Our target is a SnoaL-like domain-containing protein from Sulfitobacter, possibly just one domain of it: MQPEFEKASDVSEYLLNRTGVALMQGDFESFAPCFILPQHIETFEGRCYVTDRETLHQIFRAVRENYRQRGVTRVVRHCVQAEFKSKNRVEALHEARVYRGDDLLQPPYRTFSWLERREEEGWKVAYSLYAITQAEDHINALLSATAPKRGPSPSH

Our starting binder is a nanobody: QVQLQESGGGLVQAGGSLRLSCAASGSVRYPLRMGWYRQAPGKLRELVAAIAIFDLLIYADSVKGRFTISRDNAKNTVYLQMNSLKAEDTAVYYCNADIPERRESYDYWGQGTQVTVSS

The predicted pose of the binder on its target:
Amino acid sequence: MQPEFEKASDVSEYLLNRTGVALMQGDFESFAPCFILPQHIETFEGRCYVTDRETLHQIFRAVRENYRQRGVTRVVRHCVQAEFKSKNRVEALHEARVYRGDDLLQPPYRTFSWLERREEEGWKVAYSLYAITQAEDHINALLSATAPKRGPSPSH
Amino acid sequence: QVQLQESGGGLVQAGGSLRLSCAASGSVRYPLRMGWYRQAPGKLRELVAAIAIFDLLIYADSVKGRFTISRDNAKNTVYLQMNSLKAEDTAVYYCNADIPERRESYDYWGQGTQVTVSS
Repeated sequence: MQPEFEKASDVSEYLLNRTGVALMQGDFESFAPCFILPQHIETFEGRCYVTDRETLHQIFRAVRENYRQRGVTRVVRHCVQAEFKSKNRVEALHEARVYRGDDLLQPPYRTFSWLERREEEGWKVAYSLYAITQAEDHINALLSATAPKRGPSPSH
Repeated sequence: QVQLQESGGGLVQAGGSLRLSCAASGSVRYPLRMGWYRQAPGKLRELVAAIAIFDLLIYADSVKGRFTISRDNAKNTVYLQMNSLKAEDTAVYYCNADIPERRESYDYWGQGTQVTVSS
């Protein structure tokens, strides 16, 4: 049974808490159900098409390794803005800060997410655009399963 | 589907200004992100500036303070005001829009407009 939410920001905070705890604890079994697959994960450098659980797991491990190498001790995230686009769809913006102790390891960054309610599974993340500009290794970890660079392509 | 039309490129002296426009047409929904990338010969394409949903603004460090991105939602048009241009800004500038469709989003790219900054 999934919680019911009146405010779009509560949907965002619910998923931020679940994904954040799971990521920091290395708990992929709790992490994976928070995501709709397939989906795109996007940065301004490129996008990764996350087709299945194995691909998501590769990204999970890459982000955790990035955190380990930088000595990350906590990641603080909060919803900045969110709105229902329908009763089953939320668009949300959150901000994240990555720390080693009290040291901020990169500029705070914002992530736009597309959250979708699935009938029997509840709310899940369906898309994320990470607005990171000054942490190349973090960006590379997010794109680790596929890392195409953005370039000219034909209009469809 | 969506078509992107760039305009405003050209030749300009160092220190000068140009204003790029990108108009989106077709079955356009609110873009998740719209903005500009550039590619110089022999180099990888790089982000210049983008405006995303909730007015999230991103600028490349190399253009901060010199370039300004803005949007006219009524016209589905994004503008890039480029001031204090340098020779290193010479590149083909591509408009890009990431537009949602059902459960997915799709990148659309313009054909590019040449910006050449002479010394």

The site we are looking at lies mostly on the target's strands. It has aromatic residues such as F112, W114 and Y127, charged ones such as E42 and R47, and loops carrying F44 and the stretch from K149 to P152. Numbering simply runs along each chain, with no antibody scheme.

Every structure and outcome here is a computer's prediction, and nothing has been measured at the bench. Each mutant is made from the best design so far, the incumbent, and compared with it. Swaps are always in the binder, and the residues they touch are the target's.

We begin with L32Y/L56I/D98E/R103L, spread over all three CDRs. The starting nanobody cannot be placed reliably on the target, so we cannot say what the old residues touch. The modelled interaction gets weaker. The mutant's placement is uncertain too, and no single swap can take the blame.

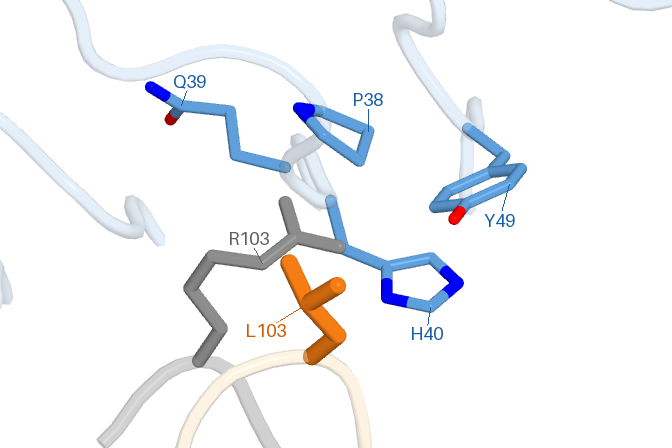
R103L is shown near target P38, Q39, H40 and Y49, with the old binder laid onto the new pose, the old side chain gray, the new one orange and target residues blue. These views use one predicted model apiece and draw its polar contacts as dashes; some don't hold up in repeat predictions, and the text doesn't count them.

R102F puts an aromatic ring in place of a CDR3 arginine with no known partner. The swap is predicted to make little difference. There is still no dependable pose, and we keep the starting design.

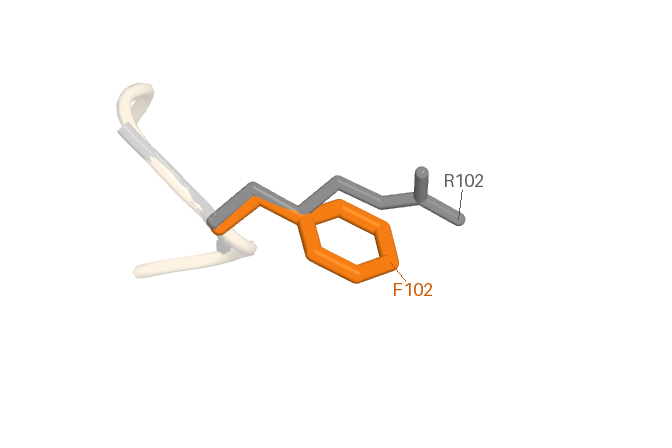
R102F is shown with no target residue close enough to draw.

N96E adds a negative charge at the base of CDR3, where the asparagine's contacts are likewise unknown. The modelled interaction stays about the same, and the binder's position remains unsettled.

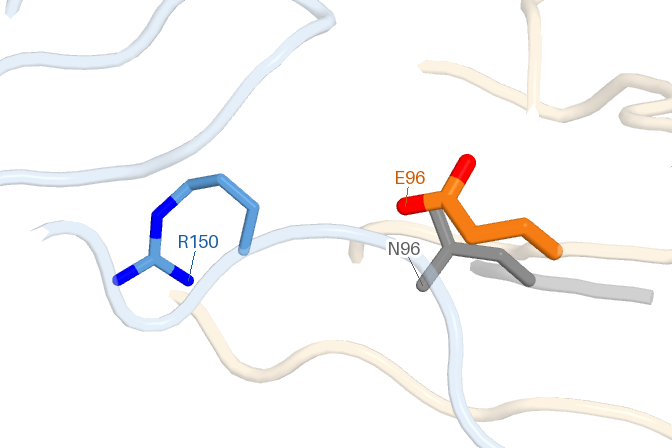
N96E is shown beside target R150.

N96Y replaces that same asparagine with a large ring. This is computed to be neutral. Neither acid nor aromatic gives us an interface to interpret, so N96 stays.

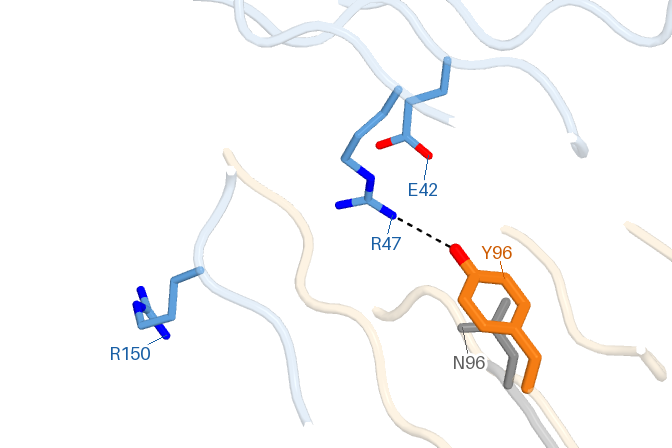
N96Y is shown with target E42, R47 and R150.

Now take L56E in CDR2, again with no contacts we can assign to the old residue. It is predicted to be harmful. The position may prefer a hydrophobic side chain to a charge, but without a trustworthy structure that is a guess.

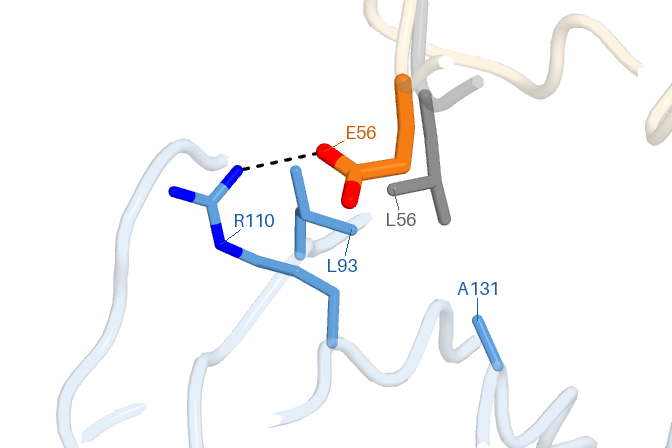
L56E is shown with target L93, R110 and A131.

L32R takes a CDR1 leucine, whose partners are also undefined, and makes it long and positive. The modelled interaction gets much stronger, and this mutant becomes the incumbent. We now have a pose to read: R32 lies against the target's W114 and Y127. A long side chain with a polar tip can cover aromatic rings while keeping its end hydrated or hydrogen bonded. That may be the advantage here, despite the like charge of target R47 nearby.

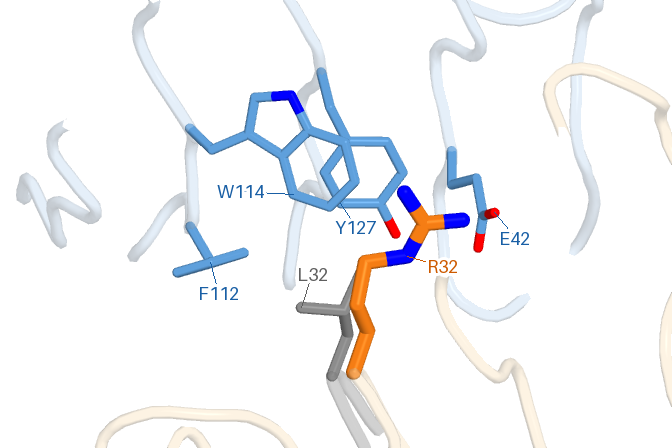
L32R is shown among target E42, F112, W114 and Y127.

On that background comes Y30N/R33Y/I53P/I58Q. In CDR1, Y30 has no consistent contact, while R33 forms a salt bridge with target E42, rests on F44 and sits near the positive R47 and R150. In CDR2, I53 touches target F112, and I58 touches F44, A131 and T133.

The combination is computed to be strongly favorable, and all four swaps carry forward. N30 still has no regular partner, Y33 lies on target F44 and L129, P53 keeps F112, and Q58 keeps F44 and T133. Elsewhere, binder L47, A52 and F54 gain contact with target E45, F44 and A82 respectively, while binder D61 loses a hydrogen bond to Q134. Removing a positive charge from positive surroundings may be worth more than the lost salt bridge, but we cannot divide the credit among the swaps.

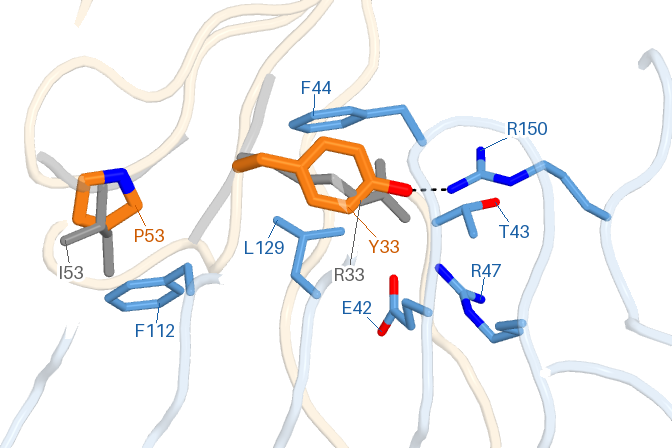
R33Y and I53P are shown with target E42, F44, R47, F112, L129 and R150.

Next is A50I/L56T/E104D/D107S. Binder A50 sits against target F44, and L56 against L93, R110 and A131. Binder E104 only grazes H40 and K149, while D107 forms a salt bridge with R47. The modelled interaction gets much weaker, and the nanobody no longer has a reliable placement. Crowding at position 50, lost hydrophobic contact at 56 and lost charge at 107 are all plausible causes.

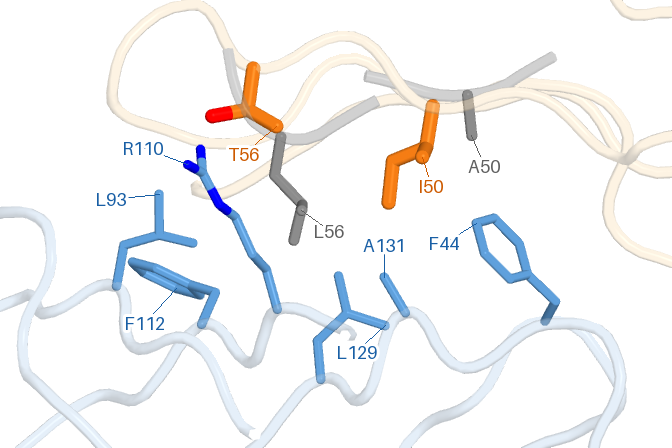
L56T and A50I are shown with target F44, L93, R110, F112, L129 and A131.

Y106T trims a CDR3 tyrosine that just brushes target R47. It is predicted to be harmless, though no improvement, so the incumbent stands. T106 makes no lasting contact, suggesting that the ring is dispensable. Binder Y33 and N96 gain hydrogen bonds to target K149, and W109 reaches G151, while R103 loses a backbone hydrogen bond to Y49.

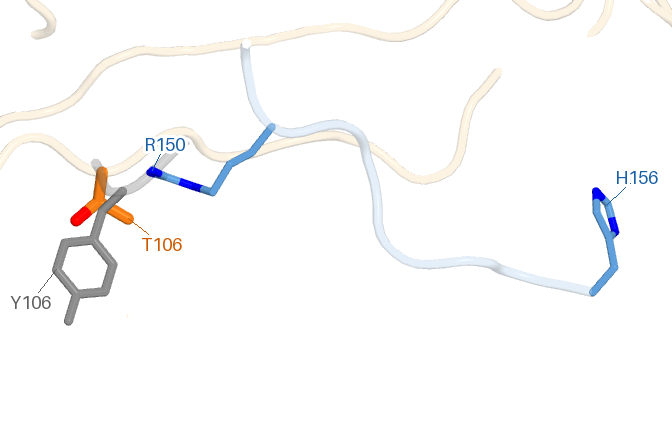
Y106T is shown with target R150 and H156.

Now we see A50I alone, enlarging the alanine that meets target F44. This is computed to be strongly unfavorable. I50 still touches F44, but binder Y33 loses its contact with that residue, Y37 loses its hydrogen bond to the F44 backbone, and R32 loses a salt bridge it has by now formed with target E42. The branched side chain probably wedges the surfaces apart. It could account for the earlier four-swap result, although that does not clear the other three swaps.

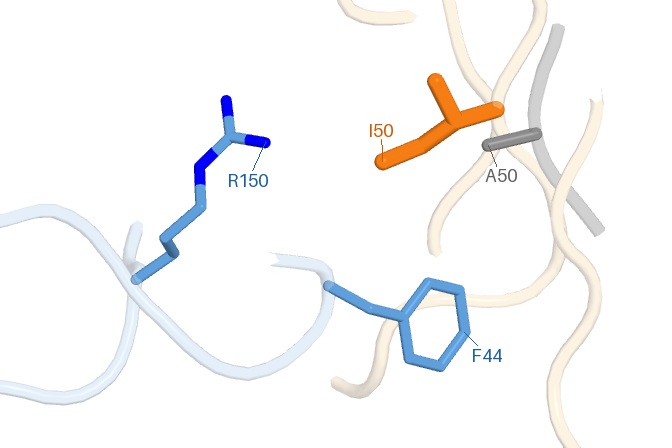
A50I is shown with target F44 and R150.

R102K keeps the positive charge at a CDR3 position with no persistent target contact. The modelled interaction is essentially unchanged, and the lysine finds no partner either. Binder R103 gains a salt bridge to target E116, and S105 a hydrogen bond to E42, but there are losses too, including the bridge from binder D98 to R47. We keep the arginine.

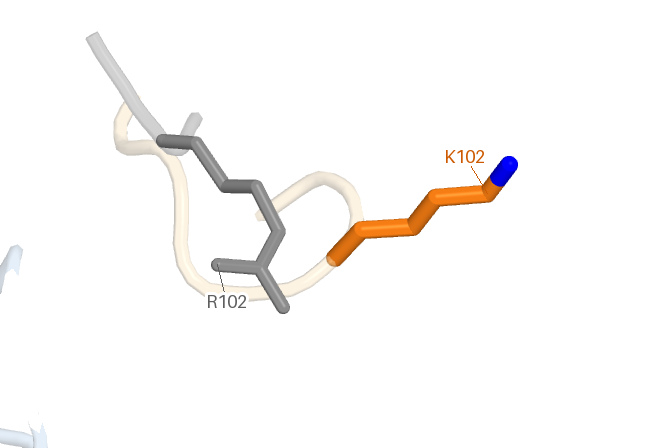
R102K is shown with the old binder laid onto the new pose and no target residue near enough to draw.

P53T replaces the CDR2 proline resting on target F112. The prediction comes out about level, and proline stays. Threonine touches the same ring, so proline's rigidity does not appear essential.

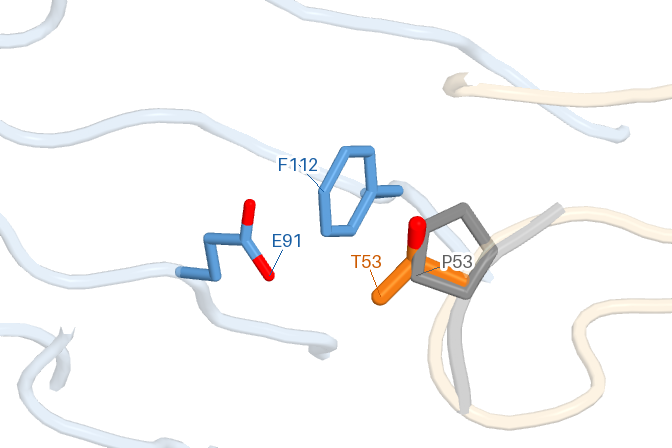
P53T is shown beside target E91 and F112.

R32Q removes the charge from the arginine that pairs with target E42 and lies on W114 and Y127. The swap is computed to be neutral and is not kept. Q32 gives up the salt bridge but touches target F112, W114 and Y127 and hydrogen bonds to W114, while binder P100 gains contact with Y127. Reach and a polar tip seem to matter more here than charge itself.

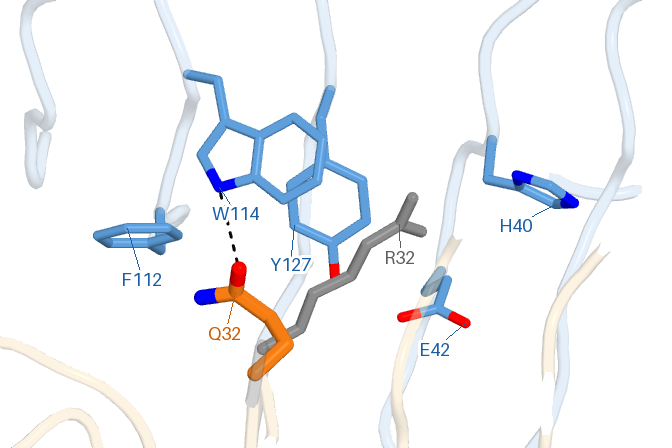
R32Q is shown with target H40, E42, F112, W114 and Y127.

E104R reverses the charge of the CDR3 glutamate that skims target H40 and K149. It is predicted to be helpful, and we have a new incumbent. R104 settles against target H40 and Y49. Elsewhere, binder R32 adds contact with target F112, Y33 hydrogen bonds to K149, and R45 meets G151, though R103 loses its backbone hydrogen bond to Y49. Arginine's flat end suits aromatic neighbors, which may help seat the loop.

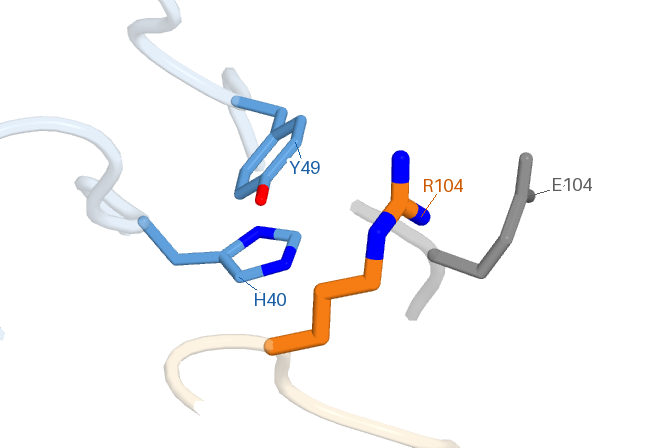
E104R is shown with target H40 and Y49, the old binder laid onto the new pose.

D107I puts a hydrophobic residue in place of a CDR3 aspartate that now forms salt bridges with target R47 and K149. The modelled interaction gets far weaker. I107 touches R47 but cannot pair with either charge. Binder Y33, R45 and Y94 also lose their contacts with target K149, G151 and P152 respectively, and new contacts from binder Q58 and S105 do not compensate. The aspartate seems to help hold that whole target loop against the nanobody.

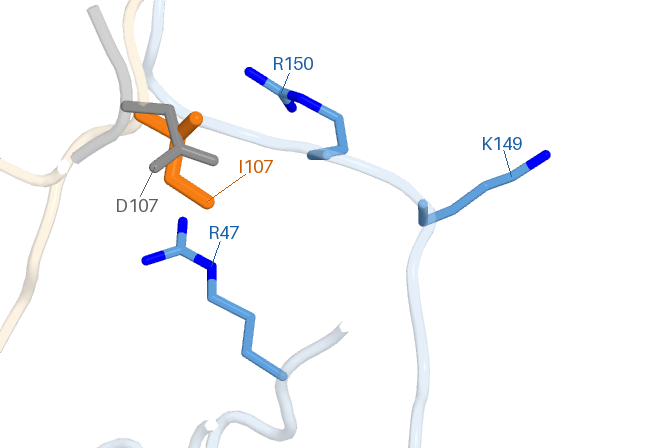
D107I is shown with target R47, K149 and R150.

Consider R32K/N96Y/P100I/D107E. Binder R32 pairs with target E42 and covers F112, W114 and Y127. Binder N96 hydrogen bonds to K149, P100 rests on W114, and D107 bridges R47 and K149. Together the swaps are computed to be unfavorable.

Much of the chemistry survives: K32 and E107 keep the salt bridges, Y96 keeps the hydrogen bond, and I100 adds target H40 and Y127. But of the three rings, K32 retains only Y127. Binder Y33 also loses its hydrogen bond to target E42, R103 its bridge to E116, and R104 its contact with Y49. Altered side-chain shapes may disturb the fit, though we cannot say which swap is responsible.

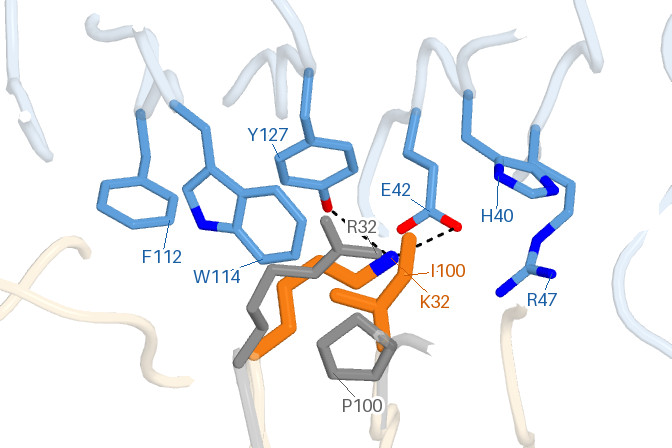
R32K and P100I are shown with target H40, E42, R47, F112, W114 and Y127.

In R32L/Y33H/P53V/S105E, R32 starts with those same partners, and P53 sits on target F112. Binder Y33 touches F44 and L129 and hydrogen bonds to E42 and K149. Binder S105 has backbone hydrogen bonds with H40 and R47, plus a hydrogen bond to E42. This set is predicted to be harmful.

L32 keeps target F112 and Y127, H33 keeps F44 and L129, and V53 keeps F112, but the polar links from positions 32, 33 and 105 are gone, and E105 hardly reaches R47. Losing the network around target E42 is a likely cause, though the swaps are not separated here.

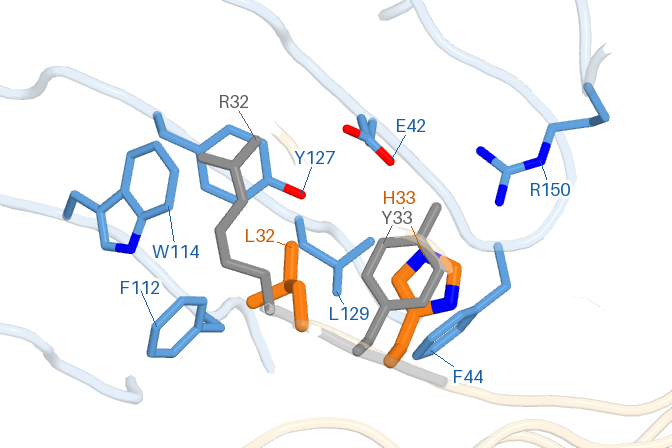
Y33H and R32L are shown with target E42, F44, F112, W114, Y127 and L129.

The best design overall is therefore the incumbent carrying Y30N/L32R/R33Y/I53P/I58Q/E104R. Its modelled interaction is far stronger than the starting nanobody's, and its interface is predicted with confidence.

Here is its sequence: QVQLQESGGGLVQAGGSLRLSCAASGSVRNPRYMGWYRQAPGKLRELVAAIAPFDLLQYADSVKGRFTISRDNAKNTVYLQMNSLKAEDTAVYYCNADIPERRRSYDYWGQGTQVTVSS

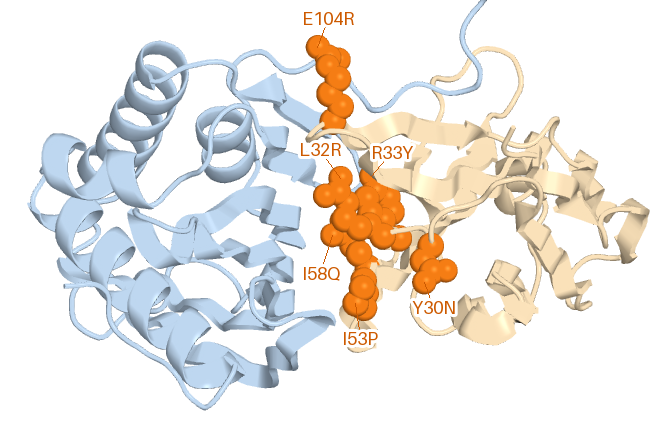
The whole final complex is shown with the target pale blue, the binder pale orange and the side chains that differ from the start as orange spheres.

So what does this target want from a binder? The predictions favor a long, polar-tipped residue at binder position 32, arginine or glutamine, across target F112, W114 and Y127. They favor aspartate at 107, facing target R47 and K149, and arginine at 104, against H40 and Y49. Beside target F44 they favor a small residue, alanine, at 50.

With less direct support, they favor tyrosine at 33 and serine at 105 to hydrogen bond with target E42, and leucine at 56 near L93. Binder F54 and the framework's W109 make broad contacts too, but are never varied. Positions 102 and 106 tolerate the swaps tried, and 53 accepts proline or threonine. The changes to avoid, by these predictions, are adding bulk at 50, removing the acid at 107, placing an acid at 56, and stripping away the polar partners of target E42.